Designing a minibinder for a tetracycline repressor-like domain

How can a small helical protein cover an oily surface while accommodating the charges and exposed backbone around it? That is the problem posed by this site on a tetracycline repressor-like C-terminal domain-containing protein from a Verrucomicrobiota bacterium. Its helices and loops mix leucine, isoleucine and valine with acidic and basic side chains. Every structure and binding effect described here is computed rather than measured.

Target sequence: MDALFSPTIPPLERFDRYFDHVRDRLAELQRECGSILGCPLLSIGSEVSTQDKVVRDTVDRIFDRKIKYFESAIQDAHAQGLIEAPDPQAKAKTLFACYHGTLAQARIQNDLELLRNFKEIAMDVLGAKPAVTALS

Starting binder, 66 residues: GPPTILERLTRIFLRLNGPRVVRRQIAALGSSLSSSEKRAIRRHVVRALRRFFRGVLKENGVSEDD

Co-folded model of the target and the binder:
Amino acid sequence: MDALFSPTIPPLERFDRYFDHVRDRLAELQRECGSILGCPLLSIGSEVSTQDKVVRDTVDRIFDRKIKYFESAIQDAHAQGLIEAPDPQAKAKTLFACYHGTLAQARIQNDLELLRNFKEIAMDVLGAKPAVTALS
Amino acid sequence: GPPTILERLTRIFLRLNGPRVVRRQIAALGSSLSSSEKRAIRRHVVRALRRFFRGVLKENGVSEDD
């Protein structure tokens, strides 16, 4: 997470790097396991979190850490005027939920290309508009 | 001793999904495989999932030995 979300990287680019990293990891797992597995932690957490406290606490810790990285990048993007997110934590939780929904769809449909489409969905959720390319 | 978090995550995922995942990989390889080859595929899937979970734990600062 630290390398993907370095403060020296433009805040919206941090998300692109993260989504590409996850897609690459799922593509490797597809080659080794024969299918797109979505987020295996989400699958485990949703099935056993009420029955296994050690697993629940671990999944919660990992997800809370990811949300904090999203929030930090959203706060930076908002401060730079790239998006309007006066509540960066709420926006981070929303984006995280949408992303996990997309990972679940990718698993259900066995289709990695749904993750490529998520970059555009993410920009809509963040309220980012492409810079107007005035000279092209 | 009690199982590590890496062992718990891998085992739980395989319990919930393992037969389906292994069947899909066997089918992708053409389905005319011996019992020995099917067992080798299963072991490979287990190793791949362990490696995946180890990577996720490391990236998020969680010790695999908890």

The binder lays two helices against the site. Each trial edits the working design, meaning the best one so far, and is compared with it.

Trial 1. What does leucine in place of Val21, in the binder's first helix, do? Prediction: The modelled interaction gets stronger. Valine packs against the target's Cys33, whereas leucine reaches the target's Leu37. The extra carbon probably helps by bringing the side chain to an oily partner on this loop. Leu21 joins the working design.

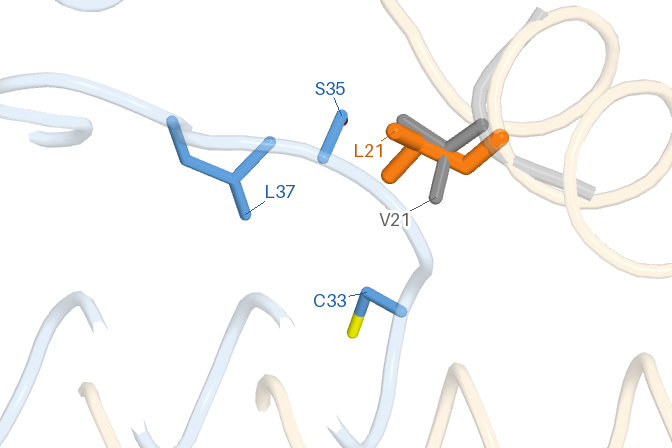
Leucine in place of binder Val21, with the old side chain gray, the new one orange, and target residues Cys33, Ser35 and Leu37 blue. These views use one predicted model apiece and draw its polar contacts as dashes; the text goes by what most predictions agree on, which may be fewer bonds.

Trial 2. How does arginine fare in place of Leu16, also in the first helix? Prediction: Binding is expected to stay about the same. Leucine lies against the target's Glu47, and arginine keeps that contact while adding a salt bridge. Charged groups give up favorable contact with water when they pair, which may cancel the benefit. Leu16 stays.

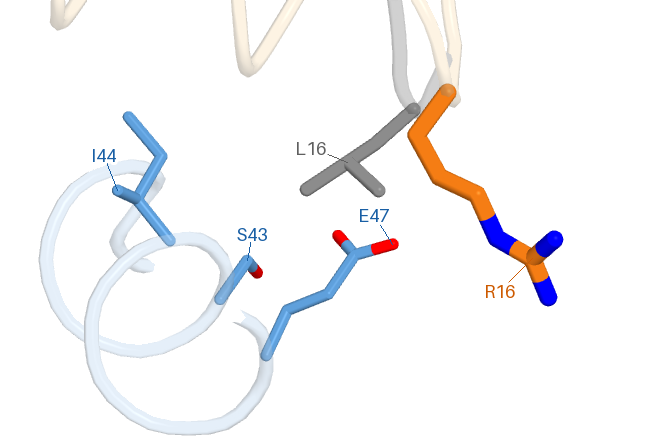
Arginine in place of binder Leu16, with target Ser43, Ile44 and Glu47.

Trial 3. What follows from proline in place of Gly30, in a binder loop, with tyrosine in place of Phe52, in the second helix? Prediction: Computed affinity is essentially unchanged. Neither residue at position 30 has a lasting target contact. Tyrosine keeps phenylalanine's packing on the target's Arg25, Leu29 and Pro40, adds Leu26 and Leu37, and hydrogen-bonds to the backbone of Gly38. The first helix also shifts its contacts. The site seems to have room for the hydroxyl, but the pair brings no net gain and neither edit is kept.

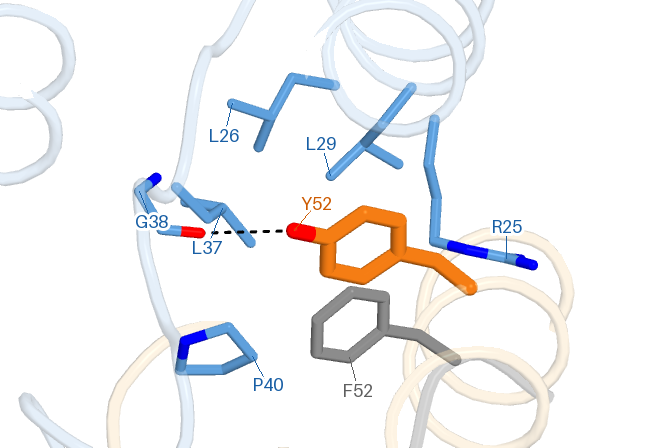
Tyrosine in place of binder Phe52, with target Arg25, Leu26, Leu29, Leu37, Gly38 and Pro40.

Trial 4. What about alanine in place of Arg20, in the first helix, with tyrosine in place of Phe53, in the second? Prediction: This variant is predicted to bind worse. Alanine removes a positive charge near the target's Arg107 and makes no steady contact itself. Tyrosine retains the packing on the target's Pro40, Leu41 and Ile44 and adds a hydrogen bond to the Pro40 backbone. Both look helpful, so the contacts do not explain the loss. Burying a hydroxyl on this oily patch may be costly, but the edits are not tested apart. Both are dropped.

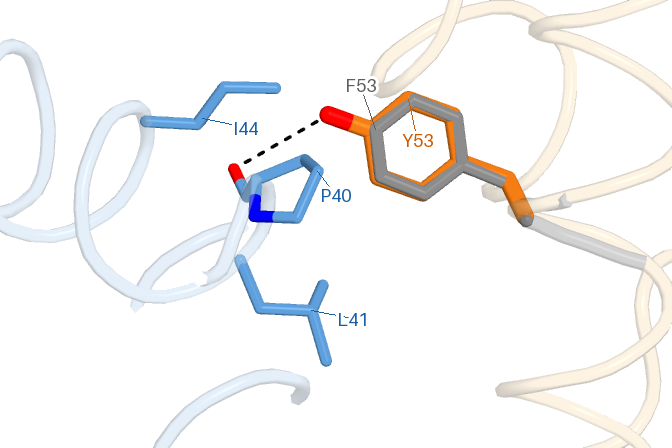
Tyrosine in place of binder Phe53, with target Pro40, Leu41 and Ile44.

Trial 5. Does isoleucine in place of Leu9, in the first helix, matter? Prediction: The modelled interaction holds about level. Leucine rests on the target's Leu41 and Ile44, while isoleucine meets its Val55 instead. The binder's Val45 also loses touch with the target's Cys33. Trading one hydrophobic contact for another appears to be an even exchange, and Leu9 remains.

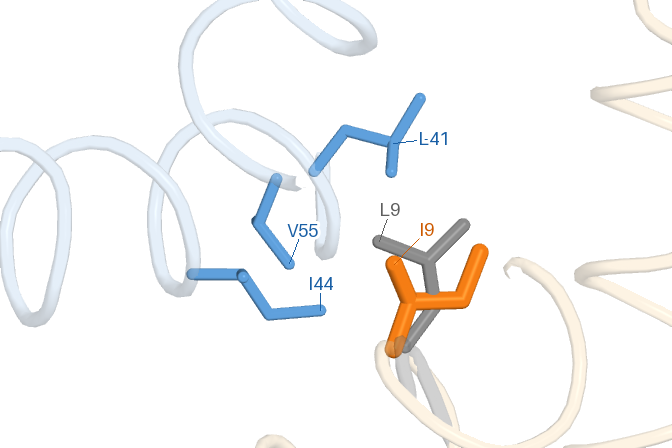
Isoleucine in place of binder Leu9, with target Leu41, Ile44 and Val55.

Trial 6. What happens with glutamate in place of Arg51, in the second helix? Prediction: There is little change in predicted binding. Arginine forms a salt bridge with the target's Glu32, and glutamate finds no steady partner. Since even a charge reversal is tolerated, that bridge probably contributes little. The working design keeps Arg51.

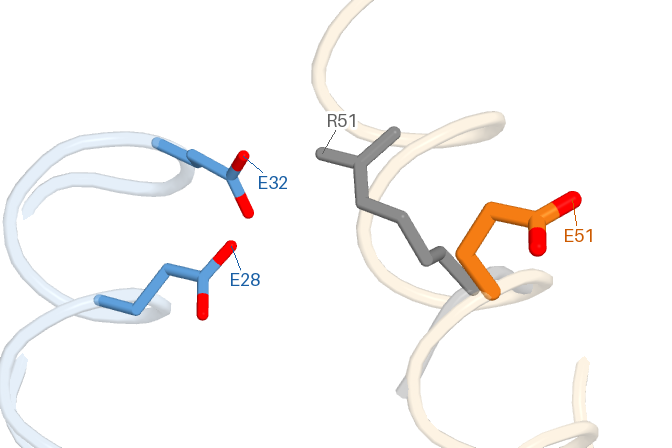
Glutamate in place of binder Arg51, with target Glu28 and Glu32.

Trial 7. How does the binder respond to aspartate in place of Phe13, in the first helix? Prediction: Predicted affinity is much lower. The phenylalanine ring covers the target's Leu37, Pro40 and Ile44. Aspartate keeps only Ile44 of these and forms a salt bridge with the target's Arg107. The binder's Leu49 and Phe53 also lose some packing. The likely lesson is that an ion pair cannot repay the loss of a large ring on a hydrophobic patch. Phe13 is retained.

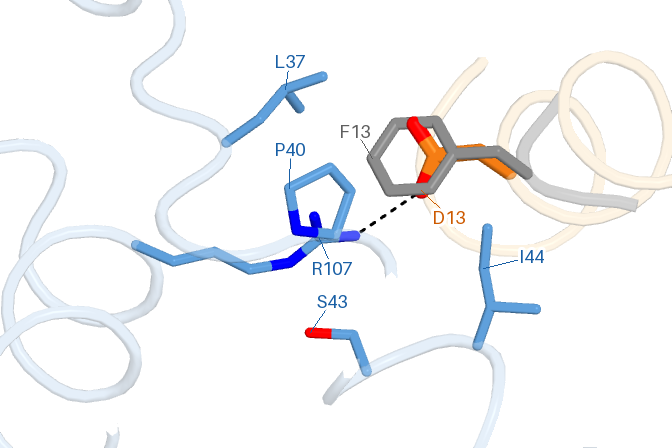
Aspartate in place of binder Phe13, with target Leu37, Pro40, Ser43, Ile44 and Arg107.

Trial 8. What is the effect of alanine in place of Arg24, in the first helix? Prediction: The variant is expected to bind about as well as the working design. Arginine leans on the target's Ser35, and alanine touches neighboring Gly34. This stretch of loop seems to need neither the length nor the charge of arginine. The edit is not adopted.

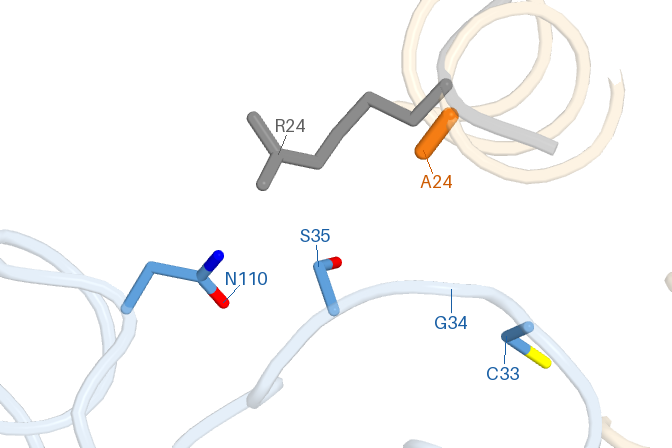
Alanine in place of binder Arg24, with target Cys33, Gly34, Ser35 and Asn110.

Trial 9. And methionine in place of Arg24, together with leucine in place of Ala48 in the second helix? Prediction: The modelled interaction gets far weaker. Methionine touches the target's Ser35, as arginine does. Leucine extends alanine's contact with the target's Glu32 to Cys33, while the binder's His44 loses Glu32 and its Val45 and Leu49 lose Cys33. Leucine may be too bulky for this close approach, although the paired edits leave the cause open. Neither is carried forward.

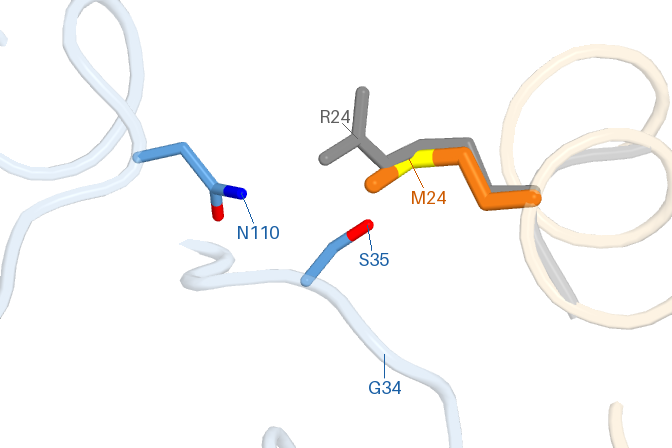
Methionine in place of binder Arg24, with target Gly34, Ser35 and Asn110.

Trial 10. What does valine in place of Ala48 do on its own? Prediction: Computed affinity hardly moves. Like leucine, valine touches the target's Glu32 and Cys33, and the binder's His44, Val45 and Leu49 lose the same contacts as before. Those losses alone therefore cannot explain trial 9, where leucine's greater length or the methionine could be responsible. Ala48 stays.

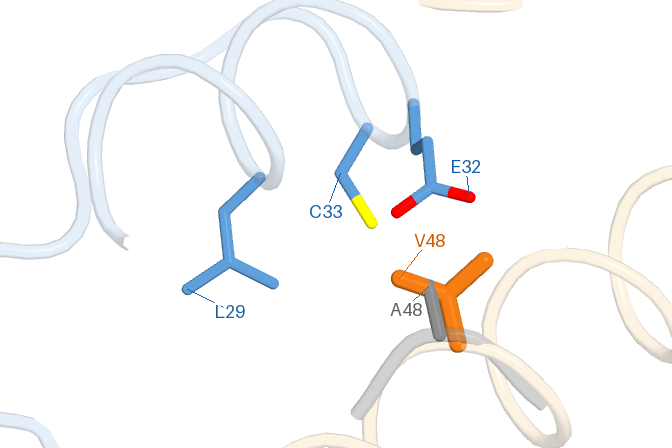
Valine in place of binder Ala48, with target Leu29, Glu32 and Cys33.

Trial 11. What comes of phenylalanine in place of Arg54 with alanine in place of Gly55, both in the second helix? Prediction: Predicted binding is much stronger. Position 54 has no steady target contact before or after, and position 55 only grazes the target's Arg25 in both forms. In the first helix, Leu9 moves from the target's Leu41 and Ile44 to Val55, which the binder's Ile5 leaves. The binder's Leu16 gains the target's Ile44, and its Asn17 gains Leu37. Yet the same shifts bring no gain in trial 3, so contacts do not account for the result. Alanine favors a helix more than glycine does and may steady the binder, but neither edit can be credited alone. Both enter the working design.

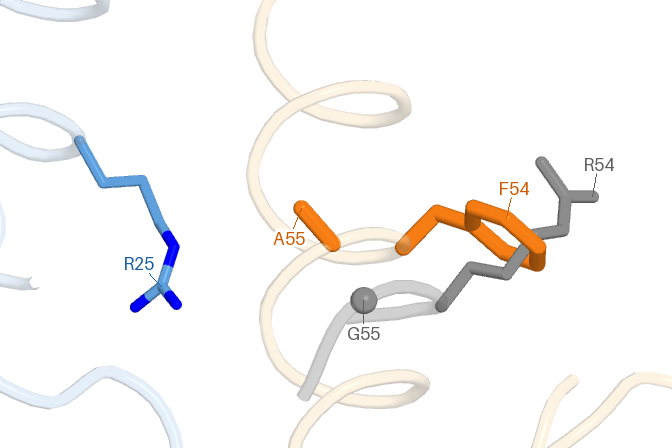
Phenylalanine in place of binder Arg54 and alanine in place of Gly55, with target Arg25.

Trial 12. How does arginine in place of Leu16 fare now, paired with lysine in place of Arg51? Prediction: The modelled interaction is about as strong as before. Arg16 again forms a salt bridge with the target's Glu47, but gives up leucine's contact with Ile44. Lys51 pairs with the target's Glu28 instead of Glu32, and the binder's Ile12 loses the target's Val48. As in trials 2 and 6, rearranging these charges seems to count for little. Both edits are set aside.

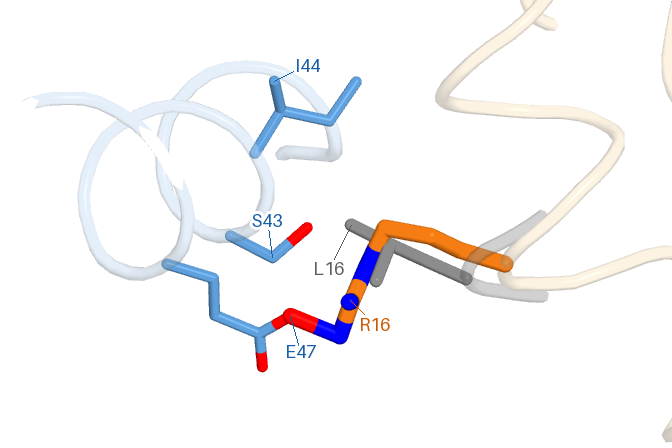
Arginine in place of binder Leu16, with target Ser43, Ile44 and Glu47.

Trial 13. What about tryptophan in place of Phe52 with proline in place of Leu57, both in the second helix? Prediction: The variant is predicted to bind far worse. In the working design, Phe52 nestles among the target's Arg25, Leu26, Leu29, Leu37 and Pro40, and Leu57 just brushes its Leu41. The variant cannot be placed reliably, so its contacts are unknown. Proline may break the helix, tryptophan may overfill the space, or both. Neither is kept.

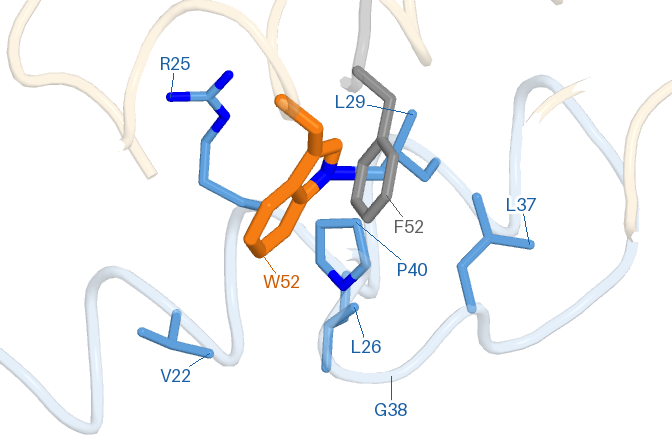
Tryptophan in place of binder Phe52, with target residues including Arg25, Leu26, Leu29, Leu37 and Pro40.

Trial 14. What does valine in place of Arg24 change? Prediction: Expected affinity stays roughly where it is. Arginine's hydrogen bond to the target's Ser35 disappears. Valine makes only glancing contact with the target's Cys33, which the binder's Leu21 now packs against. Together with the alanine result, this suggests that position 24 contributes little. Arg24 remains.

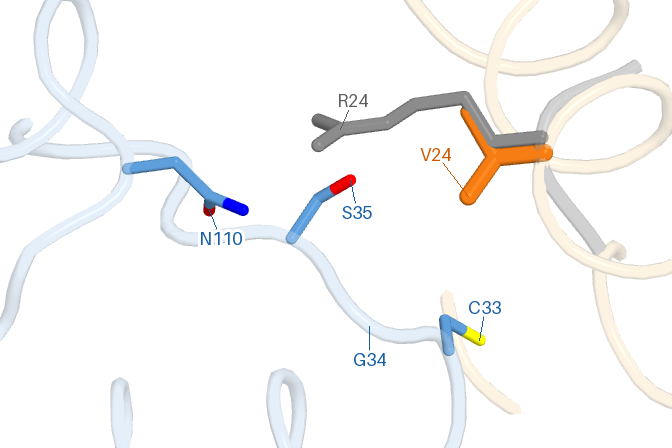
Valine in place of binder Arg24, with target Cys33, Gly34, Ser35 and Asn110.

Trial 15. How does phenylalanine fare in place of Ile5, near the start of the first helix? Prediction: Predicted affinity is far lower. Isoleucine sits against the target's Thr58, whereas the variant has no trustworthy binding arrangement from which to read contacts. A broad, rigid ring may not fit where the compact isoleucine does. The working design keeps Ile5.

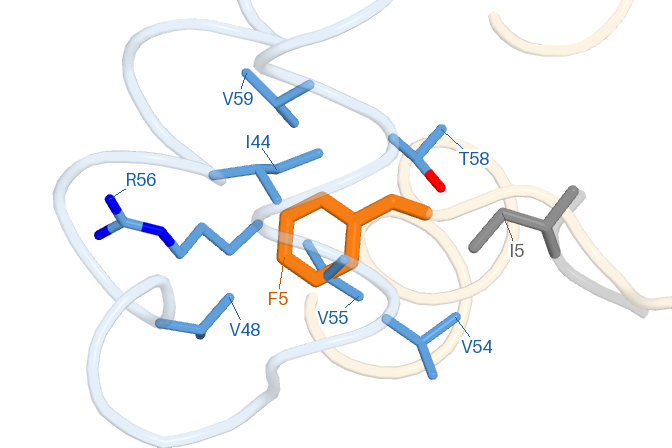
Phenylalanine in place of binder Ile5, laid onto the earlier design's pose, with target residues including Ile44, Val48, Val54, Val55 and Thr58.

Trial 16. What results from tyrosine in place of Leu49, in the second helix? Prediction: The modelled interaction gets weaker. Leucine packs on the target's Leu29. Tyrosine keeps that contact, reaches the target's Cys33, Ser35 and Leu37, and hydrogen-bonds to Ser35. Meanwhile the binder's Leu21 and Arg24 both lose Ser35. The ring may crowd the first helix away from this loop, costing more than it adds. Leu49 stays.

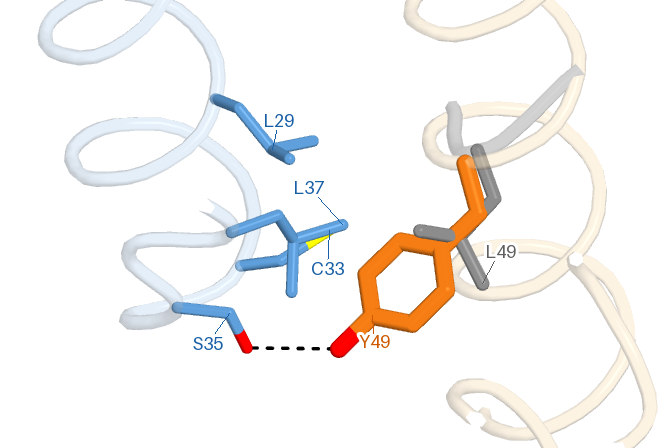
Tyrosine in place of binder Leu49, with target Leu29, Cys33, Ser35 and Leu37.

The best design overall comes from trial 11 and carries Leu21, Phe54 and Ala55. It is predicted to bind far better than the starting binder, and its interface is modelled with confidence.

Final sequence: GPPTILERLTRIFLRLNGPRLVRRQIAALGSSLSSSEKRAIRRHVVRALRRFFFAVLKENGVSEDD

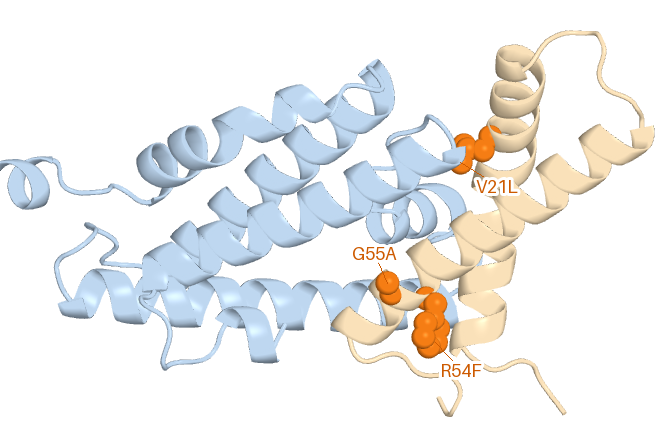
The whole final complex, with the target pale blue, the binder pale orange, and side chains that differ from the start as orange spheres.

What does this target want from a binder? The predictions favor a hydrophobic center, with the binder's Phe13, Phe52 and Phe53 gathered around the target's Pro40 and nearby leucines and isoleucine. Aliphatic side chains at binder positions 5, 9, 12 and 49 extend that surface. Leucine is preferred to valine at 21, beside the target's loop, and alanine or valine suits 48. Phe54 and Ala55 are favored as a pair, despite scarcely meeting the target.

Around this center, the binder's Arg8 pairs with the target's Asp52, its Glu59 with Arg25, and its Asn17 with Arg107, though no trial tests their worth. Binder positions 16, 24 and 51 tolerate some variety, with no predicted reward for an added salt bridge.

The predictions argue against aspartate at binder position 13, phenylalanine at 5 and tyrosine at 49. They also disfavor Ala20 with Tyr53, Met24 with Leu48, and Trp52 with Pro57, each judged only as a pair. Overall, they favor nonpolar side chains that fit the available space over extra bulk or added polar contacts.